# Tuning an antibody Fv against a DUF3347 protein

The target is a DUF3347 domain-containing protein from Cyclobacteriaceae. Its modelled binding site is largely helical and centres on a lysine-rich stretch near the C-terminus.

Target sequence: MKKLFILAAFVFGAFFFQEVKAQIPSIPKMDLQTQVLGALNTFDGLGLSADHESKLKANNQSFTDDIFKVLNSSATDAVKKNQFLDLKKTRQNFLMGLLGQQLLGNYNKSVTNLIKPFKKQLGLAALAF

Starting antibody: VH: QITLKESGPTLVKPTQTLTLTCTVSGFSLTSSEVNWIRQPPGKALEWLGVISPNGYVLYNAAFMSRLTITKDNSKNQVVLTMNNMDPVDTATYYCARDVYNGKSDYIAFWGQGTLVTVSS VL: DIQMTQSPSSLSASVGDRVTITCKASQDVNGDVAWYQQKPGKAPKLLIYDASNRHTGVPDRFSGSGYGTDFTFTISSLQPEDIATYFCQQDYGFEDTFGQGTKLEIK

A model of the two together, with the target as the first chain:
């Protein structure tokens, strides 16, 4: 290409050609955490009661906070691995108790679909999901 | 021209540590994910892990106790380290770049691969 | 993790034949399946992504379809240069997994 430089960029190119274009910006770091919480708090089509949504939102907030505390910590990768596996165990036990098997399956599928665009950016935190 | 090239030893003894370097050109490691994938002779491809622009690594759970993936953005290098090699780890090792099409990632650009033989 | 099971493991066909290879996922992967061609001694080459989209430069005789757990890869009219091993791959889960491959030969 030499070619097209232009910038279609609005999709990807903004990220590939940032040196030329002053900024579309690095998306701020807290956007990953906000995106995770947003995905976890998406309940459309699940048929949750208001009580269950409230409990799930509270757990989602705590779980997301704990994930990013581990990610941002100075612990070794081996320690972080174990911490994420522990977070997963506690989280899935809570979800099974709250939702039951079928609804948990539907919820986990919804979350997987919503985090797919950034799943690789989660690194070791993916172990908690 | 997007290229990836694997380099490192072709023969490693059991229990030794393998270190492979992927040298990339035509794209920035600050904007693209790079995968490591291996293929034992005559067998299926095995995905080992991916390093993201932010430096976080996602590993295949079966290998993560033995793997470390790092990178140096300024040198255009991604490094795979795999401890405690065994003859079953004999494989062609590839590094490969994801492309994002607005919906999903897919692995469109592959290095030529390097065969690593593990034997006494 | 998500297992991808290909069938058949090998097949032999004549030039001009329609060839069909299938992949089954151990769980719902939406349409997040890719198909690769690998010739001996070479790296895999991407043919199909998102179950049905041809990658740039891939001939029209290659196609894919499927959603959920059952996926099909088709060569509508086999050519001599299509001798290769073909792999499916899912990108739905956190870890990518590949089918065990289908070795295609021309008789």
């Amino acid at each position: 290409m030499k070619k097209l430089f232009i910038l279609a960029a609005f999709v990807f190119g903004a990220f590939f050609f940032q040196e030329v274009k002053a900024q579309i910006p690095s998306i701020p770091k807290m956007d990953l955490q906000t995106q995770v919480l947003g995905a976890l708090n998406t309940f459309d089509g699940l048929g949750l009661s208001a009580d269950h949504e409230s409990k799930l939102k509270a757990n989602n907030q705590s779980f997301t906070d704990d994930i990013f505390k581990v990610l941002n910590s100075s612990a070794t990768d081996a320690v972080k691995k174990n911490q994420f596996l522990d977070l997963k165990k506690t989280r899935q036990n809570f979800l099974m108790g709250l939702l039951g098997q079928q609804l948990l399956g539907n919820y986990n599928k919804s979350v997987t679909n919503l985090i797919k665009p950034f799943k690789k950016q989660l690194g070791l935190a993916a172990l908690a999901f | 021209q997007i290229t990836l090239k694997e380099s490192g030893p072709t023969l490693v003894k059991p229990t030794q540590t393998l270190t492979l370097t992927c040298t990339v050109s035509g794209f920035s490691l600050t904007s693209s994910e790079v995968n490591w994938i291996r293929q034992p002779p005559g067998k299926a491809l095995e995905w080992l892990g991916v390093i993201s622009p932010n430096g976080y690594v996602l590993y295949n759970a079966a290998f993560m106790s033995r793997l470390t993936i790092t990178k140096d953005n300024s040198k255009n290098q991604v490094v795979l380290t795999m401890n405690n090699m065994d003859p079953v780890d004999t494989a062609t090792y590839y590094c490969a770049r994801d492309v994002y099409n607005g919906k999903s990632d897919y692995i469109a650009f592959w290095g030529q691969g390097t065969l690593v033989t593990v034997s006494s | 993790d998500i297992q991808m099971t290909q069938s058949p493991s090998s097949l032999s066909a004549s030039v001009g034949d329609r060839v069909t290879i299938t992949c089954k996922a151990s769980q719902d992967v939406n349409g997040d399946v890719a198909w690769y061609q690998q010739k001996p001694g070479k790296a895999p080459k991407l043919l199909i992504y998102d179950a049905s989209n041809r990658h740039t430069g891939v001939p029209d005789r290659f196609s894919g379809s499927g959603y959920g757990t059952d996926f099909t890869f088709t060569i509508s009219s086999l050519q001599p240069e299509d001798i290769a091993t073909y792999f499916c791959q899912q990108d739905y889960g956190f870890e990518d997994t590949f089918g065990q491959g289908t070795k295609l030969e021309i008789k």

All structures and binding effects were predicted from computer-generated interfaces, not measured. Residues are numbered sequentially along each chain, without an antibody numbering scheme. Each step edited the best design so far, called the reference, and was compared with it. Edits were carried forward only where stated.

## Step 1

Heavy-chain V99W + light-chain D28R + D96Y scored far below the reference. Light-chain D28, in CDR-L1, had formed a salt bridge with target K109, which arginine might repel. Light-chain D96 had grazed target K119 and K120, while heavy-chain V99 had no steady partner. Losing acids near lysines plausibly hurt, but the variant could not be placed reliably, and no edit was isolated.

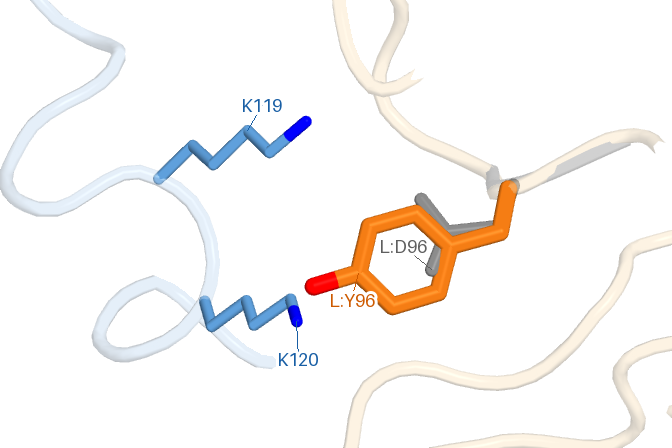
Light-chain D96Y on the reference pose, with the old side chain gray, the new one orange, and target K119 and K120 blue. The close-ups each come from a single predicted structure, whose polar contacts are dashed; the discussion ignores those that don't recur across predictions.

## Step 2

With heavy-chain N35Q + V99A, computed binding went down. Heavy-chain N35, in CDR-H1, had only brushed target K120, and V99, in CDR-H3, made no lasting contact. These sparse contacts do not explain the drop, and the new pose was uncertain.

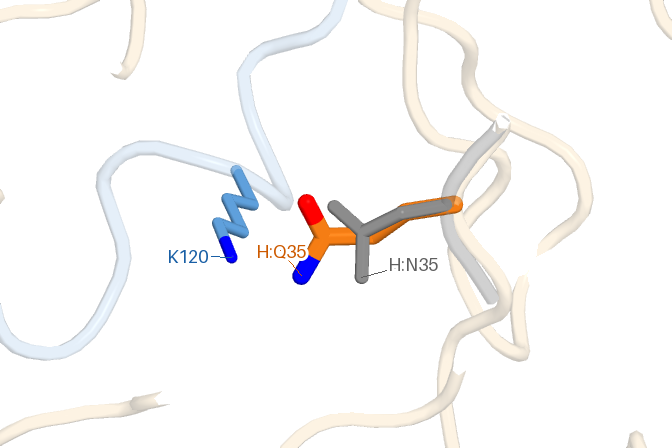
Heavy-chain N35Q on the reference pose, beside target K120.

## Step 3

Heavy-chain L58F + light-chain Y92P ranked far worse. Heavy-chain L58 had rested against target G123, while light-chain Y92 packed against target T112 and hydrogen-bonded to N113. Proline lacks tyrosine's aromatic ring and hydroxyl and restricts the backbone, so it may have distorted CDR-L3. No dependable pose emerged to check this.

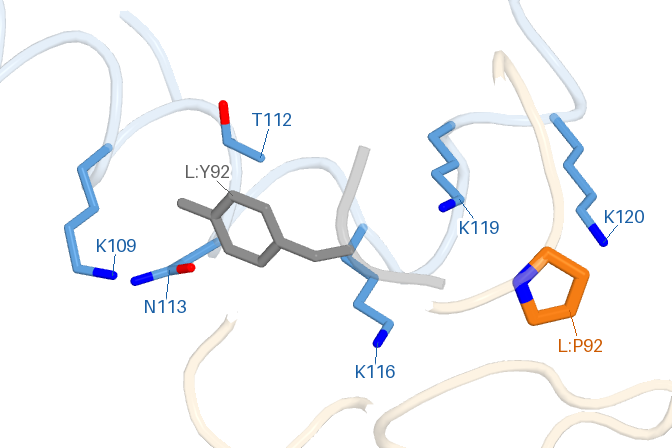
Light-chain Y92P on the reference pose, near target T112, N113 and K116.

## Step 4

The predicted effect of heavy-chain V50W + S52W + S104E was strongly negative. In CDR-H2, V50 had packed against target K120, and S52 had hydrogen-bonded to that lysine's backbone while touching target Q121. Heavy-chain S104 had merely skimmed target K116. The tryptophans may have been too bulky for this close approach, although their placement remained unresolved.

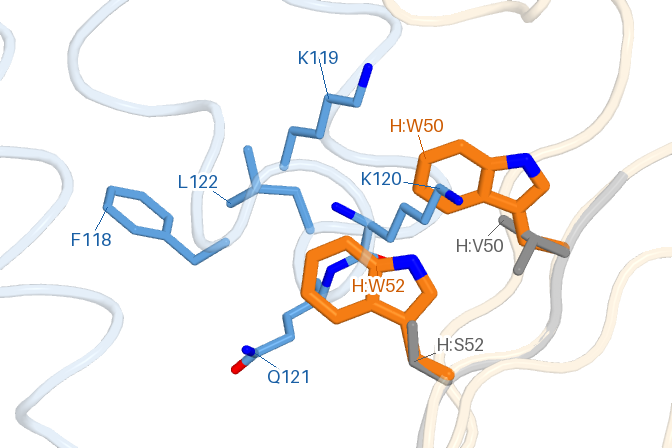
Heavy-chain V50W + S52W on the reference pose, near target K120 and Q121.

## Step 5

Light-chain G93D alone reduced predicted binding. This CDR-L3 glycine had hydrogen-bonded through its backbone to target K119. An acid beside a lysine looks attractive, but glycine allows tight spaces and backbone shapes that aspartate may not. That remains an inference, since the variant had no reliable pose.

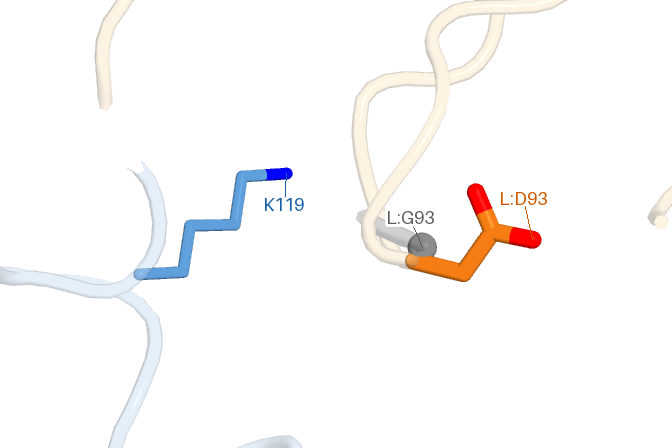
Light-chain G93D on the reference pose, beside target K119.

## Step 6

Heavy-chain S31D left predicted binding essentially unchanged. Neither serine nor aspartate at this CDR-H1 position held a steady contact with the target, so the added charge apparently found no partner.

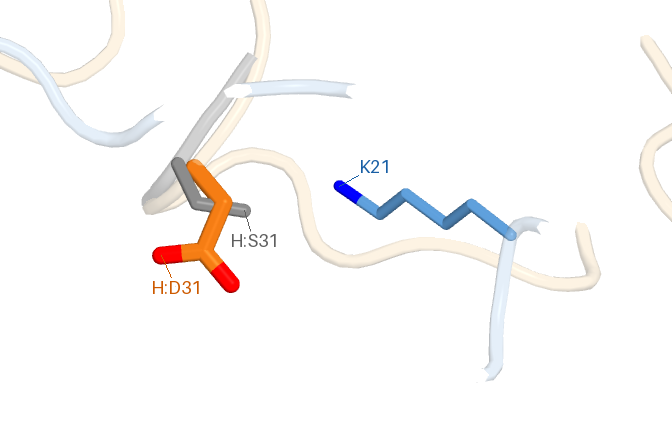
Heavy-chain S31D with target K21, the old binder overlaid on the new pose.

## Step 7

Heavy-chain N54Y + L58Y scored below the reference. In CDR-H2, N54 had hydrogen-bonded to the backbone of target Q121, and L58 had lain against target G123. Either larger side chain might have fitted poorly, but the paired edits and an uncertain pose left the cause open.

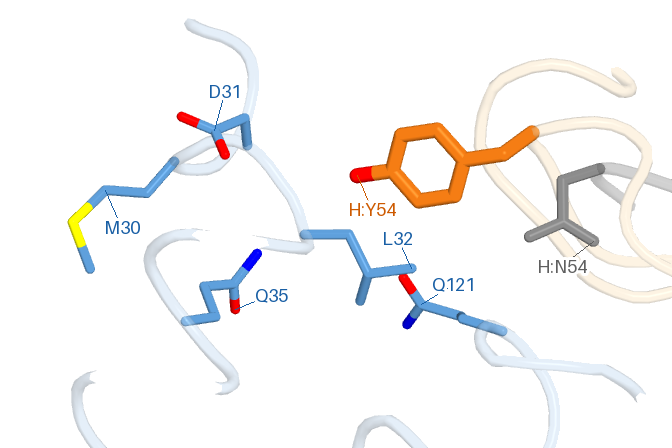
Heavy-chain N54Y with target M30, L32, Q35 and Q121.

## Step 8

Computed binding went down sharply with heavy-chain S52D. The serine had sat against target Q121 and hydrogen-bonded to the backbone of K120. Aspartate is larger, charged and normally unable to donate a side-chain hydrogen bond. Although no trustworthy pose resulted, this single edit suggests that the position suits a small, neutral residue.

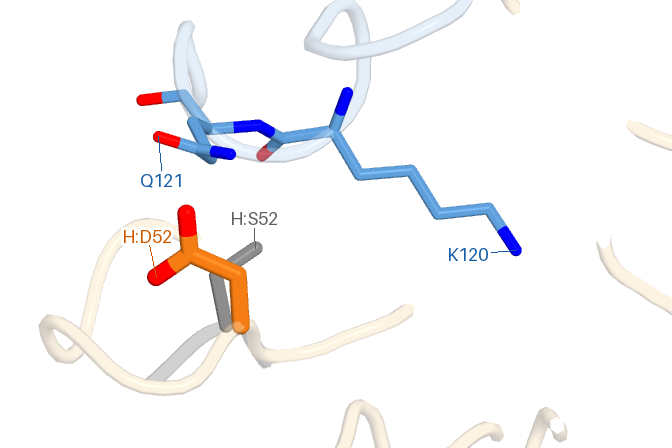
Heavy-chain S52D on the reference pose, beside target K120 and Q121.

## Step 9

Heavy-chain V50Q + N54T ranked much worse. Glutamine put a longer, polar group where valine had packed against target K120, and threonine may have fallen short of the target Q121 backbone that asparagine reached. The new contacts could not be established, nor the two effects separated.

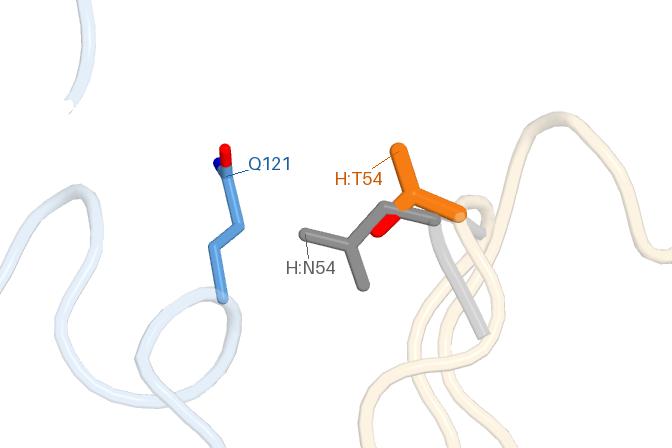
Heavy-chain N54T on the reference pose, beside target Q121.

## Step 10

For heavy-chain G102H + light-chain D91N + Y92G, the predicted effect was negative. The CDR-L3 edits removed the charge behind a salt bridge to target K119 and the side chain that met target T112 and N113. Heavy-chain G102 had no consistent contact. Without a settled pose, any of the edits could have been responsible.

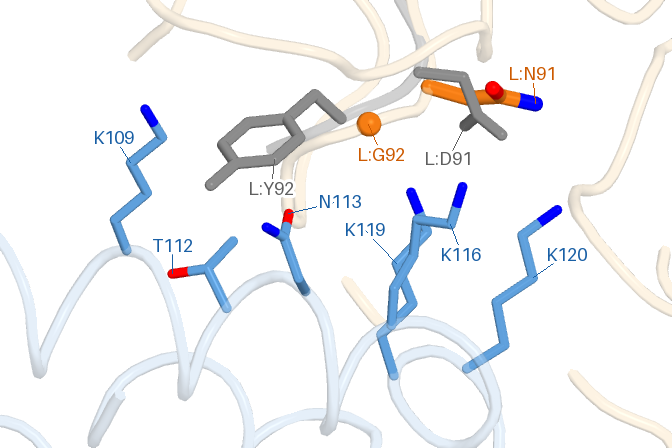
Light-chain D91N + Y92G with target T112, N113 and K119.

## Step 11

Predicted binding was reduced by heavy-chain Y59A + light-chain Y92L. Heavy-chain Y59 had only grazed target L124, whereas light-chain Y92 had engaged target T112 and N113. The new pose was doubtful. Proline, glycine and leucine at light-chain position 92 had all accompanied losses, suggesting a preference for tyrosine, though none was tested alone.

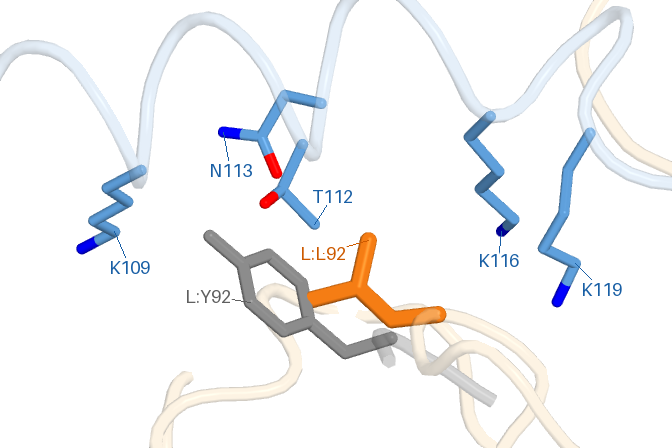
Light-chain Y92L with target K109, T112 and N113.

## Step 12

Heavy-chain Y100R + K103N scored above the reference, and both edits were carried forward. In CDR-H3, Y100 had scarcely reached target P117, whereas R100 hydrogen-bonded to its backbone. Heavy-chain N103 brushed target K116, where the lysine had made no steady contact.

Elsewhere, heavy-chain S104 gained a hydrogen bond to target K116, and heavy-chain L58 moved from target G123 to K120. The new bonds may have helped, as may removing a lysine near a positive surface, but neither edit could be credited alone.

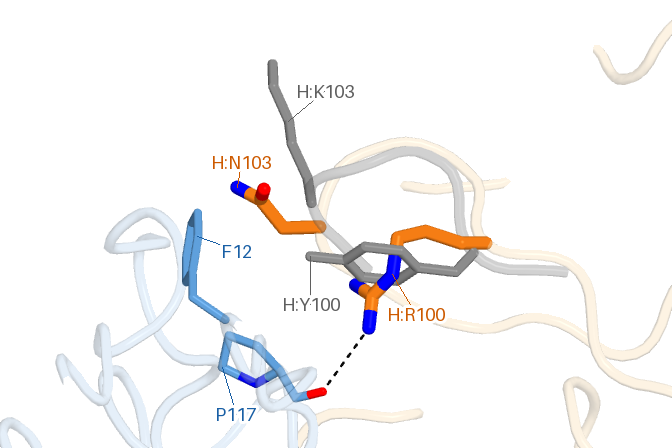
Heavy-chain Y100R + K103N with target F12 and P117.

## Step 13

Light-chain D96G greatly reduced predicted binding. This CDR-L3 aspartate had touched target K120 only lightly, too little to explain such a loss, and the variant gave no credible pose. The acid may have attracted the lysine from a distance, or glycine may have loosened the loop.

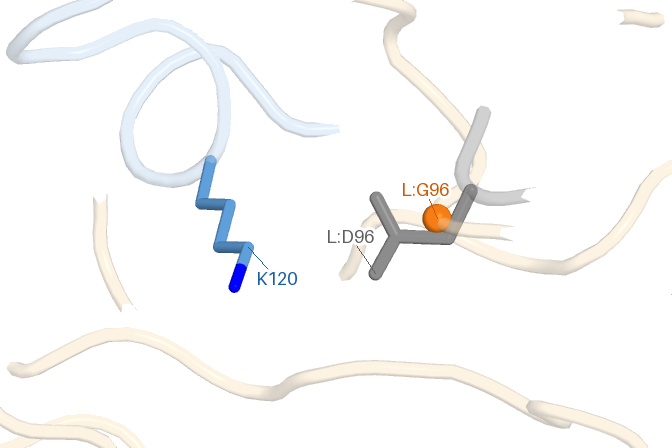
Light-chain D96G beside target K120.

## Step 14

Heavy-chain L58Q + light-chain D28E + F94M scored far below the reference. Light-chain F94 had nestled among target I115, K119, L122, A126 and F129, a mostly hydrophobic patch that flexible methionine might fill less well. Heavy-chain L58 had leaned on target K120, and light-chain D28 had paired with target K109. Losing the ring is a plausible cause, but it was not isolated, and the new geometry was unclear.

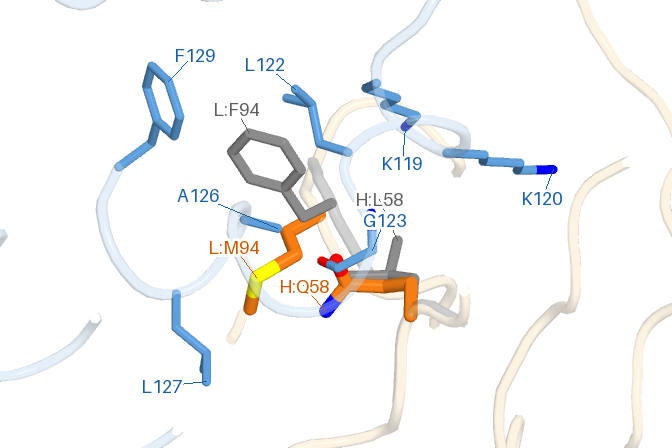
Light-chain F94M + heavy-chain L58Q on the reference pose, near target K120, L122, A126 and F129.

## Step 15

With heavy-chain N54F + D105Y + light-chain D91S, computed binding went up, making this variant the reference. Heavy-chain F54 traded a hydrogen bond to the target Q121 backbone for packing against target P28, K29, L32 and Q121. In CDR-H3, D105 had just skimmed target K120, whereas Y105 lay against target P117, K119 and K120 and hydrogen-bonded to the P117 backbone. Light-chain S91 kept a backbone hydrogen bond to target K119, but lost the salt bridge there and the bond to K116.

The pose shifted. Heavy-chain N35 and Y56 gained hydrogen bonds to target K120 and N72, respectively, and heavy-chain S52 switched its bond to the target Q121 backbone. Heavy-chain L58 lost its packing against target K120, and heavy-chain S104 its bond to target K116. The added aromatic packing probably outweighed these losses, though the gain belongs to the edits together.

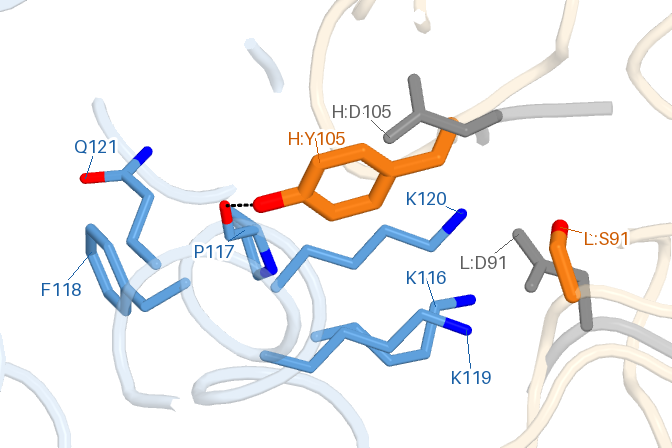
Heavy-chain D105Y + light-chain D91S with target K116, P117, K119 and K120.

## Step 16

Heavy-chain R100Y ranked far better and was carried forward. Arginine had touched target P117 and hydrogen-bonded to its backbone, while the restored tyrosine packed against both K116 and P117. The pose shifted again, bringing heavy-chain S31 against target S26, and heavy-chain E33 and P53 against target Q121. Heavy-chain N35 and V50 lost their contacts with target K120, as did heavy-chain Y59 with target D77.

This same tyrosine had hardly reached the target in the starting design. Its value apparently depended on the intervening edits, which shows why a position can be worth revisiting after its surroundings change.

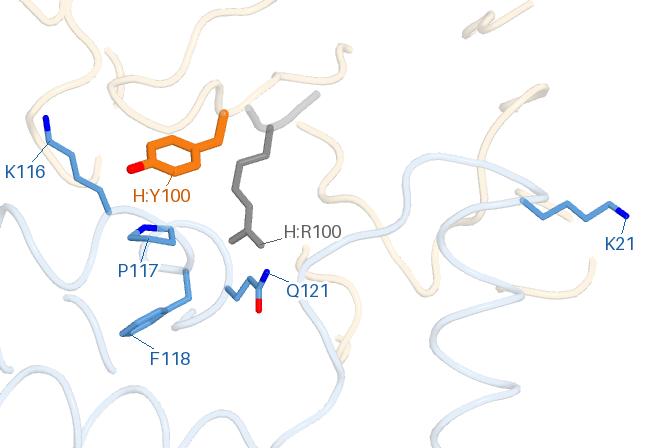
Heavy-chain R100Y with target K116, P117 and F118.

## Step 17

After heavy-chain Y105L, predicted binding was about the same, so the reference kept tyrosine. Leucine still packed against target K119 and K120, but gave up packing against K116 and hydrogen bonds to the K116 and P117 backbones. Heavy-chain N35, V50 and D98 gained contacts with target K120, while heavy-chain S31 lost its packing against target S26. These changes may have roughly cancelled.

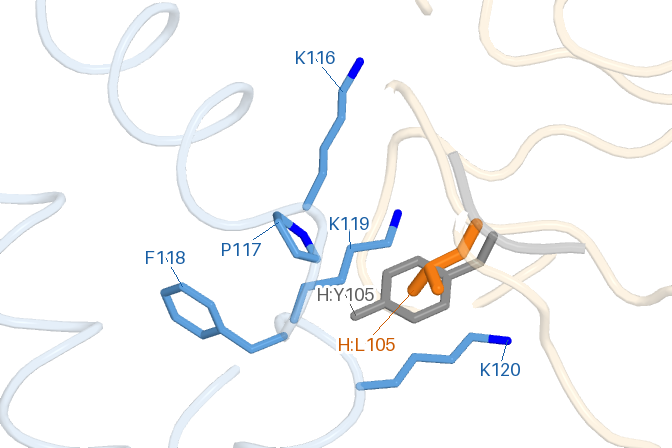
Heavy-chain Y105L with target K116, P117, K119 and K120.

## The resulting design

The best design came from step 16 and ranked far better than the start. It carried heavy-chain N54F + K103N + D105Y + light-chain D91S, and its interface was modelled with confidence.

Final antibody: VH: QITLKESGPTLVKPTQTLTLTCTVSGFSLTSSEVNWIRQPPGKALEWLGVISPFGYVLYNAAFMSRLTITKDNSKNQVVLTMNNMDPVDTATYYCARDVYNGNSYYIAFWGQGTLVTVSS VL: DIQMTQSPSSLSASVGDRVTITCKASQDVNGDVAWYQQKPGKAPKLLIYDASNRHTGVPDRFSGSGYGTDFTFTISSLQPEDIATYFCQQSYGFEDTFGQGTKLEIK

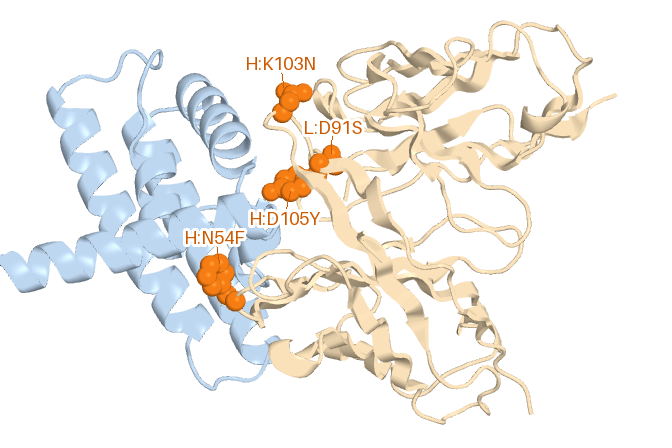
The final complex, with the target pale blue, the antibody pale orange and side chains that differ from the start as orange spheres.

## What this target wants from a binder

The predictions favor precisely placed acids facing the target's lysines: light-chain D32 at target K116, and heavy-chain D98 and light-chain D96 at target K120.

Around these, they favor aromatic and hydrophobic packing. Light-chain F94 covered the patch around target I115, L122 and F129, and light-chain Y92 met target T112. Heavy-chain F54 and Y56 lay against target L32, and heavy-chain Y100 against target K116 and P117. Heavy-chain L58 and M64 met target L124, while heavy-chain position 105 accepted tyrosine or leucine against target K119 and K120.

Small, neutral residues were preferred at heavy-chain S52 and light-chain G93, where aspartate reduced predicted binding despite the nearby lysines. The predictions also argue against trading light-chain D96 for glycine and, less certainly because those edits came in groups, against enlarging heavy-chain V50 or replacing heavy-chain L58, light-chain Y92 or light-chain F94.